The target is alkylhydroperoxidase.

Target sequence: MEKRISIHNLEPKAYKALIGLEEYLSNTDISLTLKQLIKIRSSQINNCAFCINMHTKEALANGETQRRIFLLSAWREALDFYTDQEKVVIEMTEEITLIHQHGLRSETYQKALKVFNENQIAQIIMAIITINTWNRIAVSTHKPIVD

Starting binder sequence: RTFEEIAEEYRKRGRKLEKFKADEDGDSYALIVENKDGTAILFWFDKNGLIAEFSVKNAKEAKSIVLYL

Modelled complex:
Amino acid sequence: MEKRISIHNLEPKAYKALIGLEEYLSNTDISLTLKQLIKIRSSQINNCAFCINMHTKEALANGETQRRIFLLSAWREALDFYTDQEKVVIEMTEEITLIHQHGLRSETYQKALKVFNENQIAQIIMAIITINTWNRIAVSTHKPIVD
Amino acid sequence: RTFEEIAEEYRKRGRKLEKFKADEDGDSYALIVENKDGTAILFWFDKNGLIAEFSVKNAKEAKSIVLYL
Repeated sequence: MEKRISIHNLEPKAYKALIGLEEYLSNTDISLTLKQLIKIRSSQINNCAFCINMHTKEALANGETQRRIFLLSAWREALDFYTDQEKVVIEMTEEITLIHQHGLRSETYQKALKVFNENQIAQIIMAIITINTWNRIAVSTHKPIVD
Repeated sequence: RTFEEIAEEYRKRGRKLEKFKADEDGDSYALIVENKDGTAILFWFDKNGLIAEFSVKNAKEAKSIVLYL
């Protein structure tokens, strides 16, 4: 893959603004486990290898299991591995990431209201938007996986 | 203020400190300071000094931010 620019290096103020979104998310009611499922699922859909690698490592360090990560892309066939809250969050992540298809469906929104309050739903939507922003940056700039 | 000044200030107060390399190229780094109440402060530095300071719910959340720095 061709080497591309680093937005971090060229436009540090823009990068700092995006880190401000991470600061916001760090202080929400949404658990780190839920946020990490959002990050991994969105990254899978957007084919962001850098983000998949980074967030699967983070999730494992936070106590997530390899099995739940491996099953995540096929979660509808593995329902017993996720809580009711986790299933709604994964479904919202798919629909908001694939916003052009149907947006956030009314059925999904109604399920969310059963297991989250309105502030938590706003926080989940913002978490999904934020990882999608990072996915677009990483994919567009060919951000390399380095170890 | 410099990394050393901030680190010494909080070390004198008896806070738990942890330093992280934030950029693969080594140009930036972070300092996480844990407060007694369980909240944390994240300091982000580059070669020119302190870029930003964030108040964070706890150290685990602060470490999650470091992944993006």

All structures and outcomes here are computed predictions about the interface, and none has been tested by experiment.

The first mutant, F54A, is expected to enhance affinity and becomes the working design. On the binder's fourth strand, F54 lies against target I19 and E23, whereas alanine reaches only E23. The binder shifts, bringing its D23 to target H8 and its W44 to target P12, while giving up contacts with target K16. The bulky ring probably stood in the way of this placement.

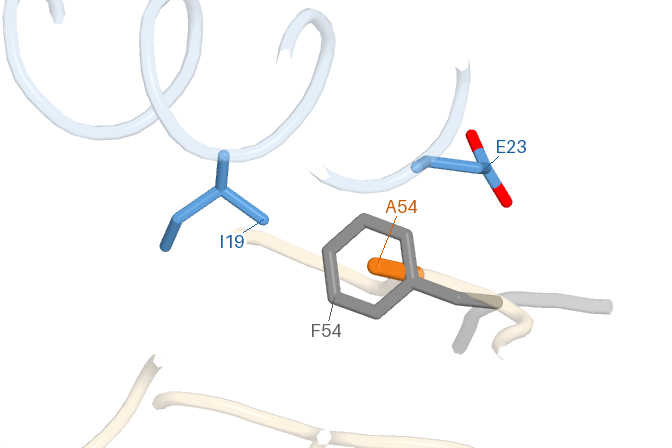
F54A is shown with the old side chain in gray, the new one in orange, and target I19 and E23 in blue. Each close-up shows one of several predicted models, with close polar atoms joined by dashes; only those that persist from model to model count as bonds in the text.

With D23N/G26S/A52D, predicted affinity decreases sharply, so the working design stays. Binder loop residue 23 loses its hydrogen bonds to target H8 and N9, although the new serine bonds to N9. On strand 4, aspartate 52 keeps alanine's contact with target K16 but loses I19. A charge beside that hydrophobic residue may be costly, but its effect cannot be separated from the loop changes.

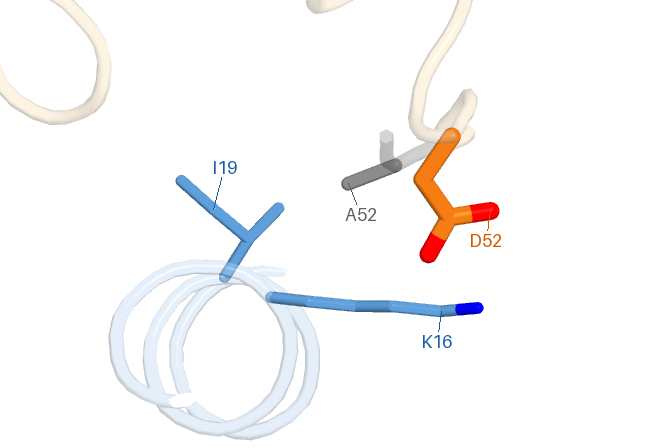
A52D is shown with target K16 and I19.

G26T/I51F is expected to hurt badly and is dropped. The threonine gives its loop position a contact with target H8. On strand 4, isoleucine touches only target P12, while phenylalanine also reaches H8, Y15 and K16. However, binder D23 leaves target H8 and binder W44 leaves target P12, suggesting that the added bulk displaces more useful interactions.

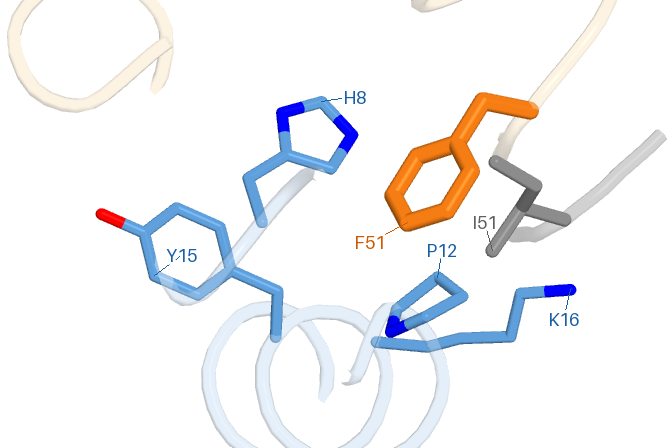
I51F appears beside target H8, P12, Y15 and K16.

For S55T/K57H/E61V, the predicted effect is negative, and nothing is kept. Binder residue 55, on strand 4, retains its backbone hydrogen bond to target E23 but not to N27. Histidine in the following loop meets target L32 but lacks lysine's bonds to the target backbone at S26 and T28. On helix 2, valine cannot replace glutamate's hydrogen bond to target S26. This thinner polar network is a plausible cause.

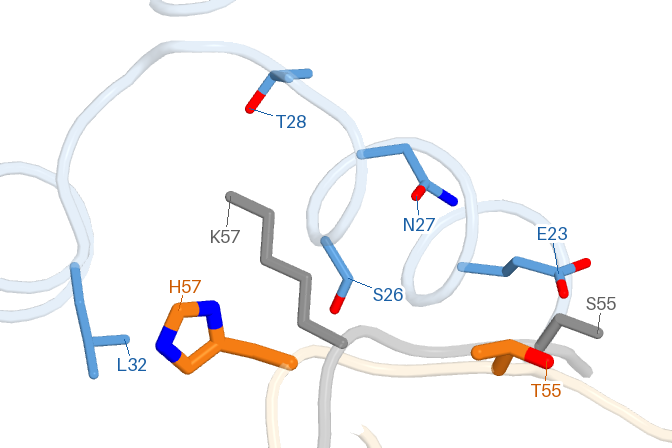
K57H and S55T are shown with target E23, S26, N27, T28 and L32.

Predicted affinity increases with L67N/L69I, and both mutations join the working design. Asparagine 67, on helix 2, rests against target M54 as leucine did. The terminal isoleucine keeps the contact with target Y15 and the backbone hydrogen bond to H8, and adds packing against H8 and a backbone bond to target K143. Binder I65 also reaches target I19. A better-seated tail may explain the gain, though neither mutation is tested alone.

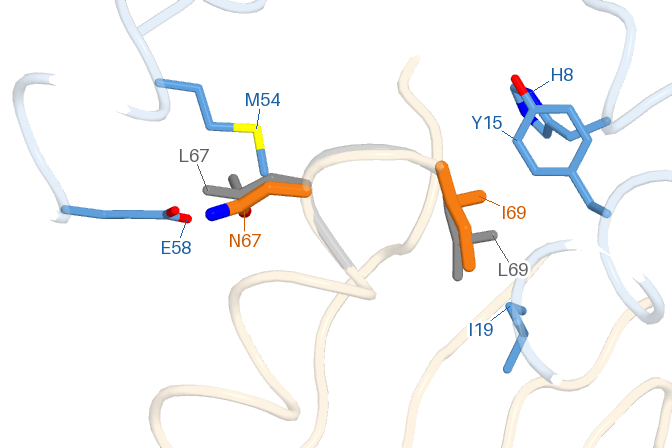
L69I and L67N appear with target H8, Y15, I19, M54 and E58.

A54F/I69L restores two starting residues and is expected to reduce affinity greatly, so it is set aside. Both restored side chains lean on target I19, and the binder's terminus loses target Y15 and K143. Binder W44 moves from target H8 and P12 toward K16. These contacts resemble the starting arrangement, which supports the idea that the shifted placement matters.

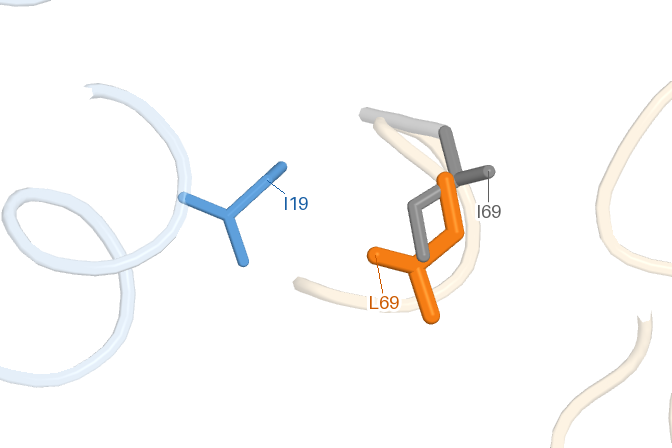
I69L is shown near target I19, with the old binder superimposed on the new pose.

D46F/K60F is expected to help and is carried forward. On strand 3, D46 has no lasting partner, but phenylalanine covers target N9 and P12. On helix 2, K60 only grazes target A61, whereas phenylalanine settles against L32, E58 and A61. Binder I51 loses target P12. Each ring probably buries surface that the charged residue left unused, and either or both could account for the gain.

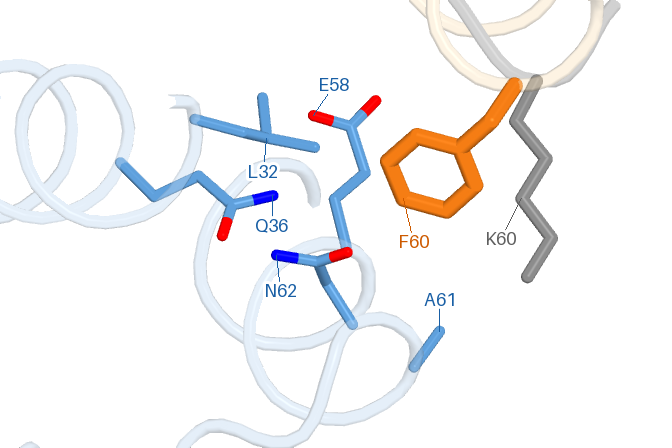
K60F is shown among target L32, Q36, E58, A61 and N62.

G49E leaves predicted affinity essentially unchanged and is not adopted. Neither glycine nor glutamate at this strand 4 position engages the target consistently, which probably explains why the added charge is tolerated. Binder I51 regains target P12 with no evident benefit.

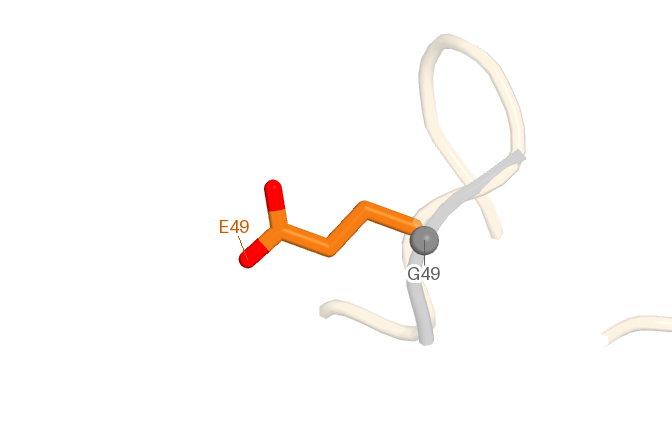
G49E is shown with no target residue near enough to draw.

The predicted effect of E53S is neutral, and the working design keeps its glutamate. This strand 4 residue only brushes target E23, and serine is similarly distant from target I19 and E23. Neither side chain seems to contribute much.

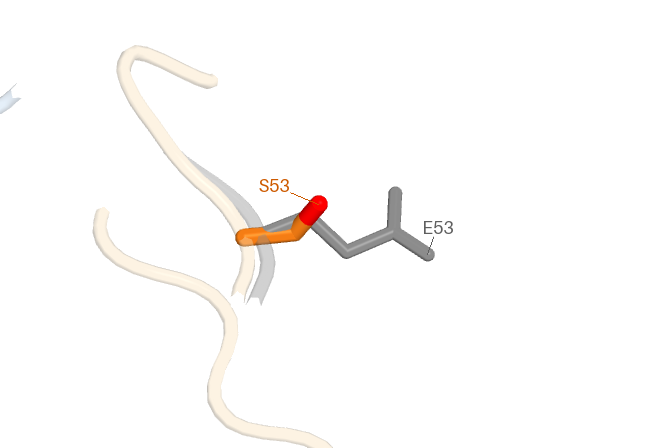
E53S appears without target residues, as none lies close enough.

W44F/F46T/F60Q is expected to reduce affinity and is discarded. On strand 3, W44 spans target H8, P12, Y15 and I19, but the smaller phenylalanine reaches only H8 and I19. Threonine 46 gives up the ring's packing against target N9 and P12, and glutamine 60 finds no stable partner. New hydrogen bonds from binder D23 and S28 to target N9 apparently cannot offset the lost aromatic surface.

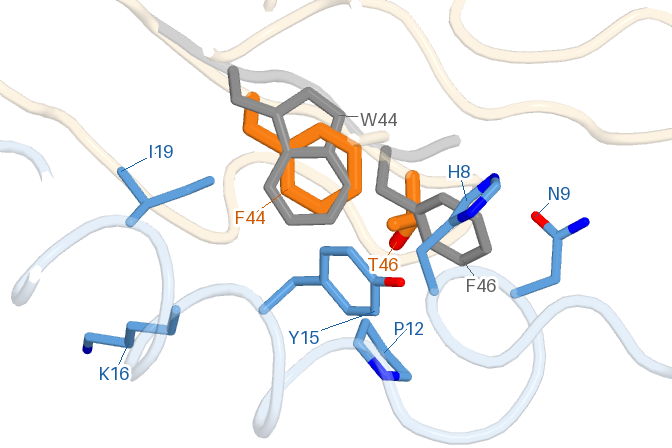
W44F and F46T are shown with target H8, N9, P12, Y15, K16 and I19.

With S55A/F60W/N67H, predicted affinity decreases, leaving the working design as it is. Alanine 55 preserves both backbone hydrogen bonds, histidine 67 still meets target M54, and tryptophan 60 trades target A61 for N62. These local contacts do little to explain the result. The cost may lie elsewhere, as binder I65 loses target I19 and binder I69 loses its bond to target K143.

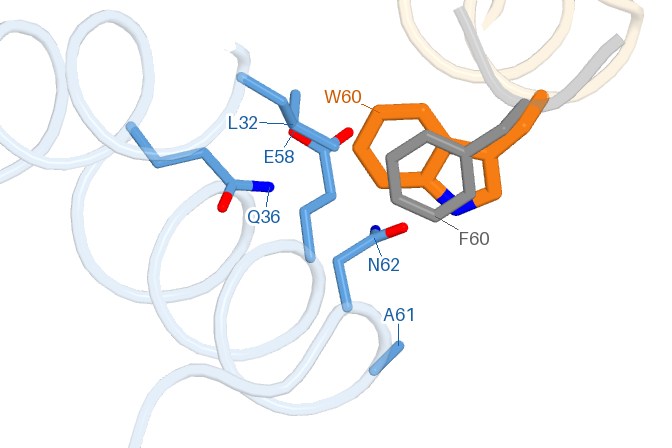
F60W appears among target L32, Q36, E58, A61 and N62.

S55N/S64K has a strongly negative predicted effect and is not kept. Asparagine 55 adds a hydrogen bond to target E23. On helix 2, however, the small serine that bonds to target E58 becomes a long lysine, which lies against E58 with its charge near target K39. Binder F60 also loses target L32, E58 and A61. Repulsion and crowding may together unseat this part of the helix.

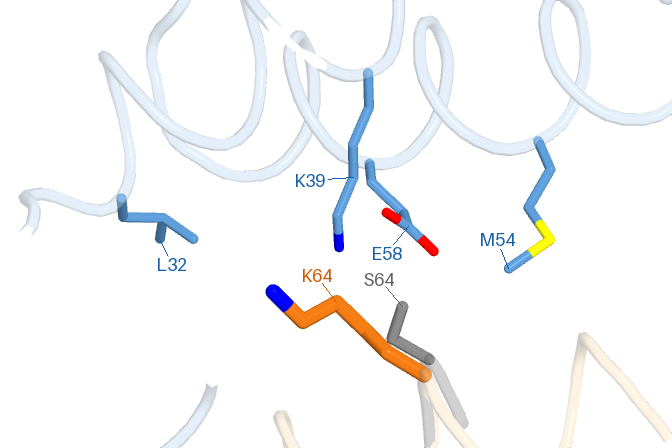
S64K is shown with target L32, K39, M54 and E58.

The mutant S28T/E53Q is expected to hurt and is left behind. Threonine on strand 2 presses against target H8, which serine only skims, while glutamine 53 stays peripheral. Binder W44 loses target H8 and P12, and binder F46 exchanges target N9 for Y15. The branched threonine may disturb these rings, although the paired mutations leave that uncertain.

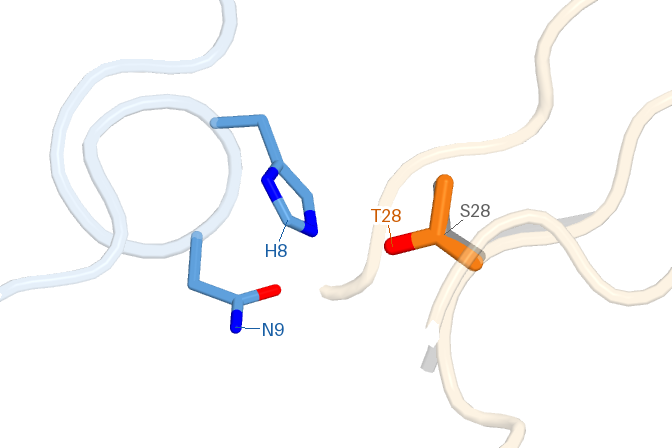
S28T appears beside target H8 and N9.

Predicted affinity decreases steeply with L42I/V56N, and neither mutation is retained. On strand 3, residue 42 loses its faint contact with target I19. On strand 4, asparagine 56 keeps valine's packing against target S26 and adds a hydrogen bond to it. Yet binder K57 switches its backbone bond from target S26 to N27, and binder W44 and A52 lose target H8 and I19, respectively. The new bond seems to come at the expense of the surrounding fit.

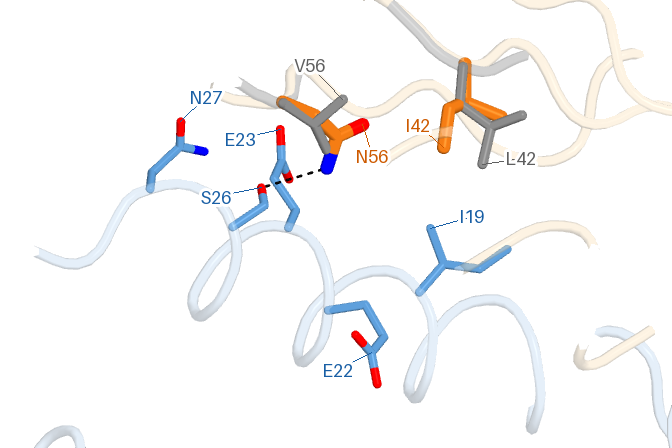
V56N and L42I are shown with target I19, E22, E23, S26 and N27.

On its own, I65E is expected to reduce affinity severely, so isoleucine stays. This helix 2 residue normally sits against target I19 and E22. Glutamate loses I19 and places a negative charge beside E22, while binder W44 parts from target H8, P12 and Y15. Charge repulsion and lost hydrophobic packing are the likely causes.

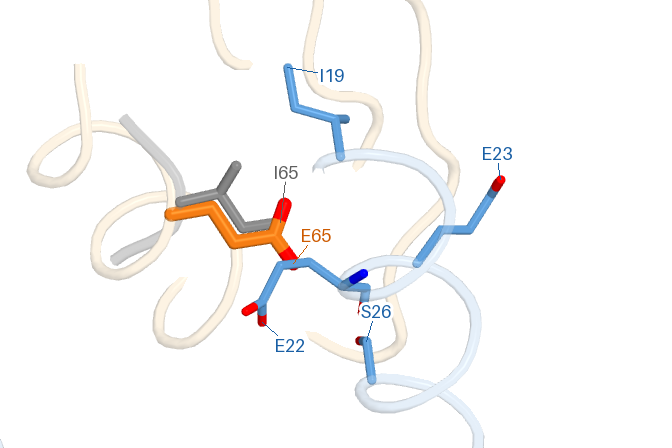
I65E appears with target I19, E22, E23 and S26.

D23Q/S28N/Y68M is expected to enhance affinity and becomes the working design. Glutamine 23 lets go of target H8, but asparagine 28 supplies a hydrogen bond in its place. On helix 2, methionine gives up tyrosine's hydrogen bond to target H55, keeps the packing against M54, H55 and W134, and adds target E22. Its flexible chain may fit this site more easily, though no single mutation can take the credit. Target I19 now meets binder I69 instead of I65, and binder F60 trades target L32 and A61 for N62.

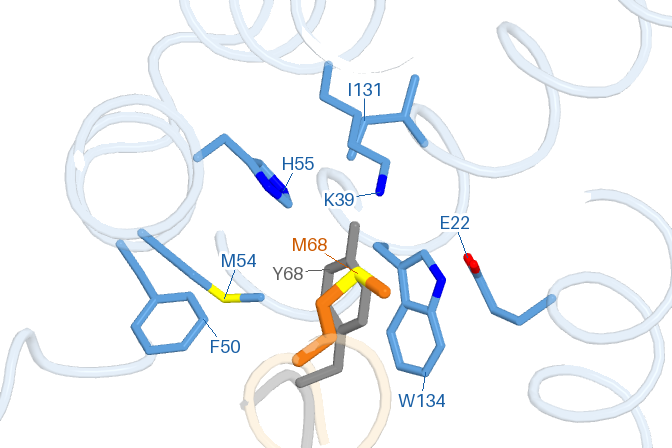
Y68M is shown among target E22, K39, F50, M54, H55, I131 and W134.

This mutant is the best design overall. It carries D23Q/S28N/D46F/F54A/K60F/L67N/Y68M/L69I, its interface is modelled with confidence, and its predicted affinity is far higher than that of the starting binder.

Final binder sequence: RTFEEIAEEYRKRGRKLEKFKAQEDGDNYALIVENKDGTAILFWFFKNGLIAEASVKNAFEAKSIVNMI

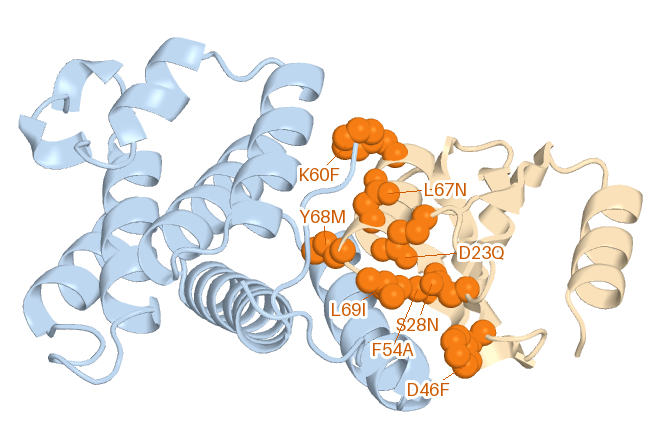
The final complex has the target in pale blue and the binder in pale orange, with side chains that differ from the start as orange spheres.

Against this target, the predictions favor aromatic binder residues W44 and F46 over the target stretch from H8 to I19, together with a hydrogen-bond partner for H8, such as binder N28. On strand 4, they favor small residues at 52 and 54, with the clearest evidence at 54, and preserved backbone hydrogen bonds from binder 55 and 57 to target E23, S26 and N27. Along binder helix 2 and the tail, they favor phenylalanine at 60, a small hydrogen-bonding residue at 64, a hydrophobic residue at 65, methionine at 68 and isoleucine at 69. Most of these preferences come from combined mutations, so their individual weights are uncertain. Binder positions 49 and 53 appear more tolerant.

The predictions disfavor a bulky ring at binder 54, a negative charge beside target E22, and probably a positive charge beside target K39. They also argue against adding a local contact when doing so pulls binder W44, F60 or I69 away from the target.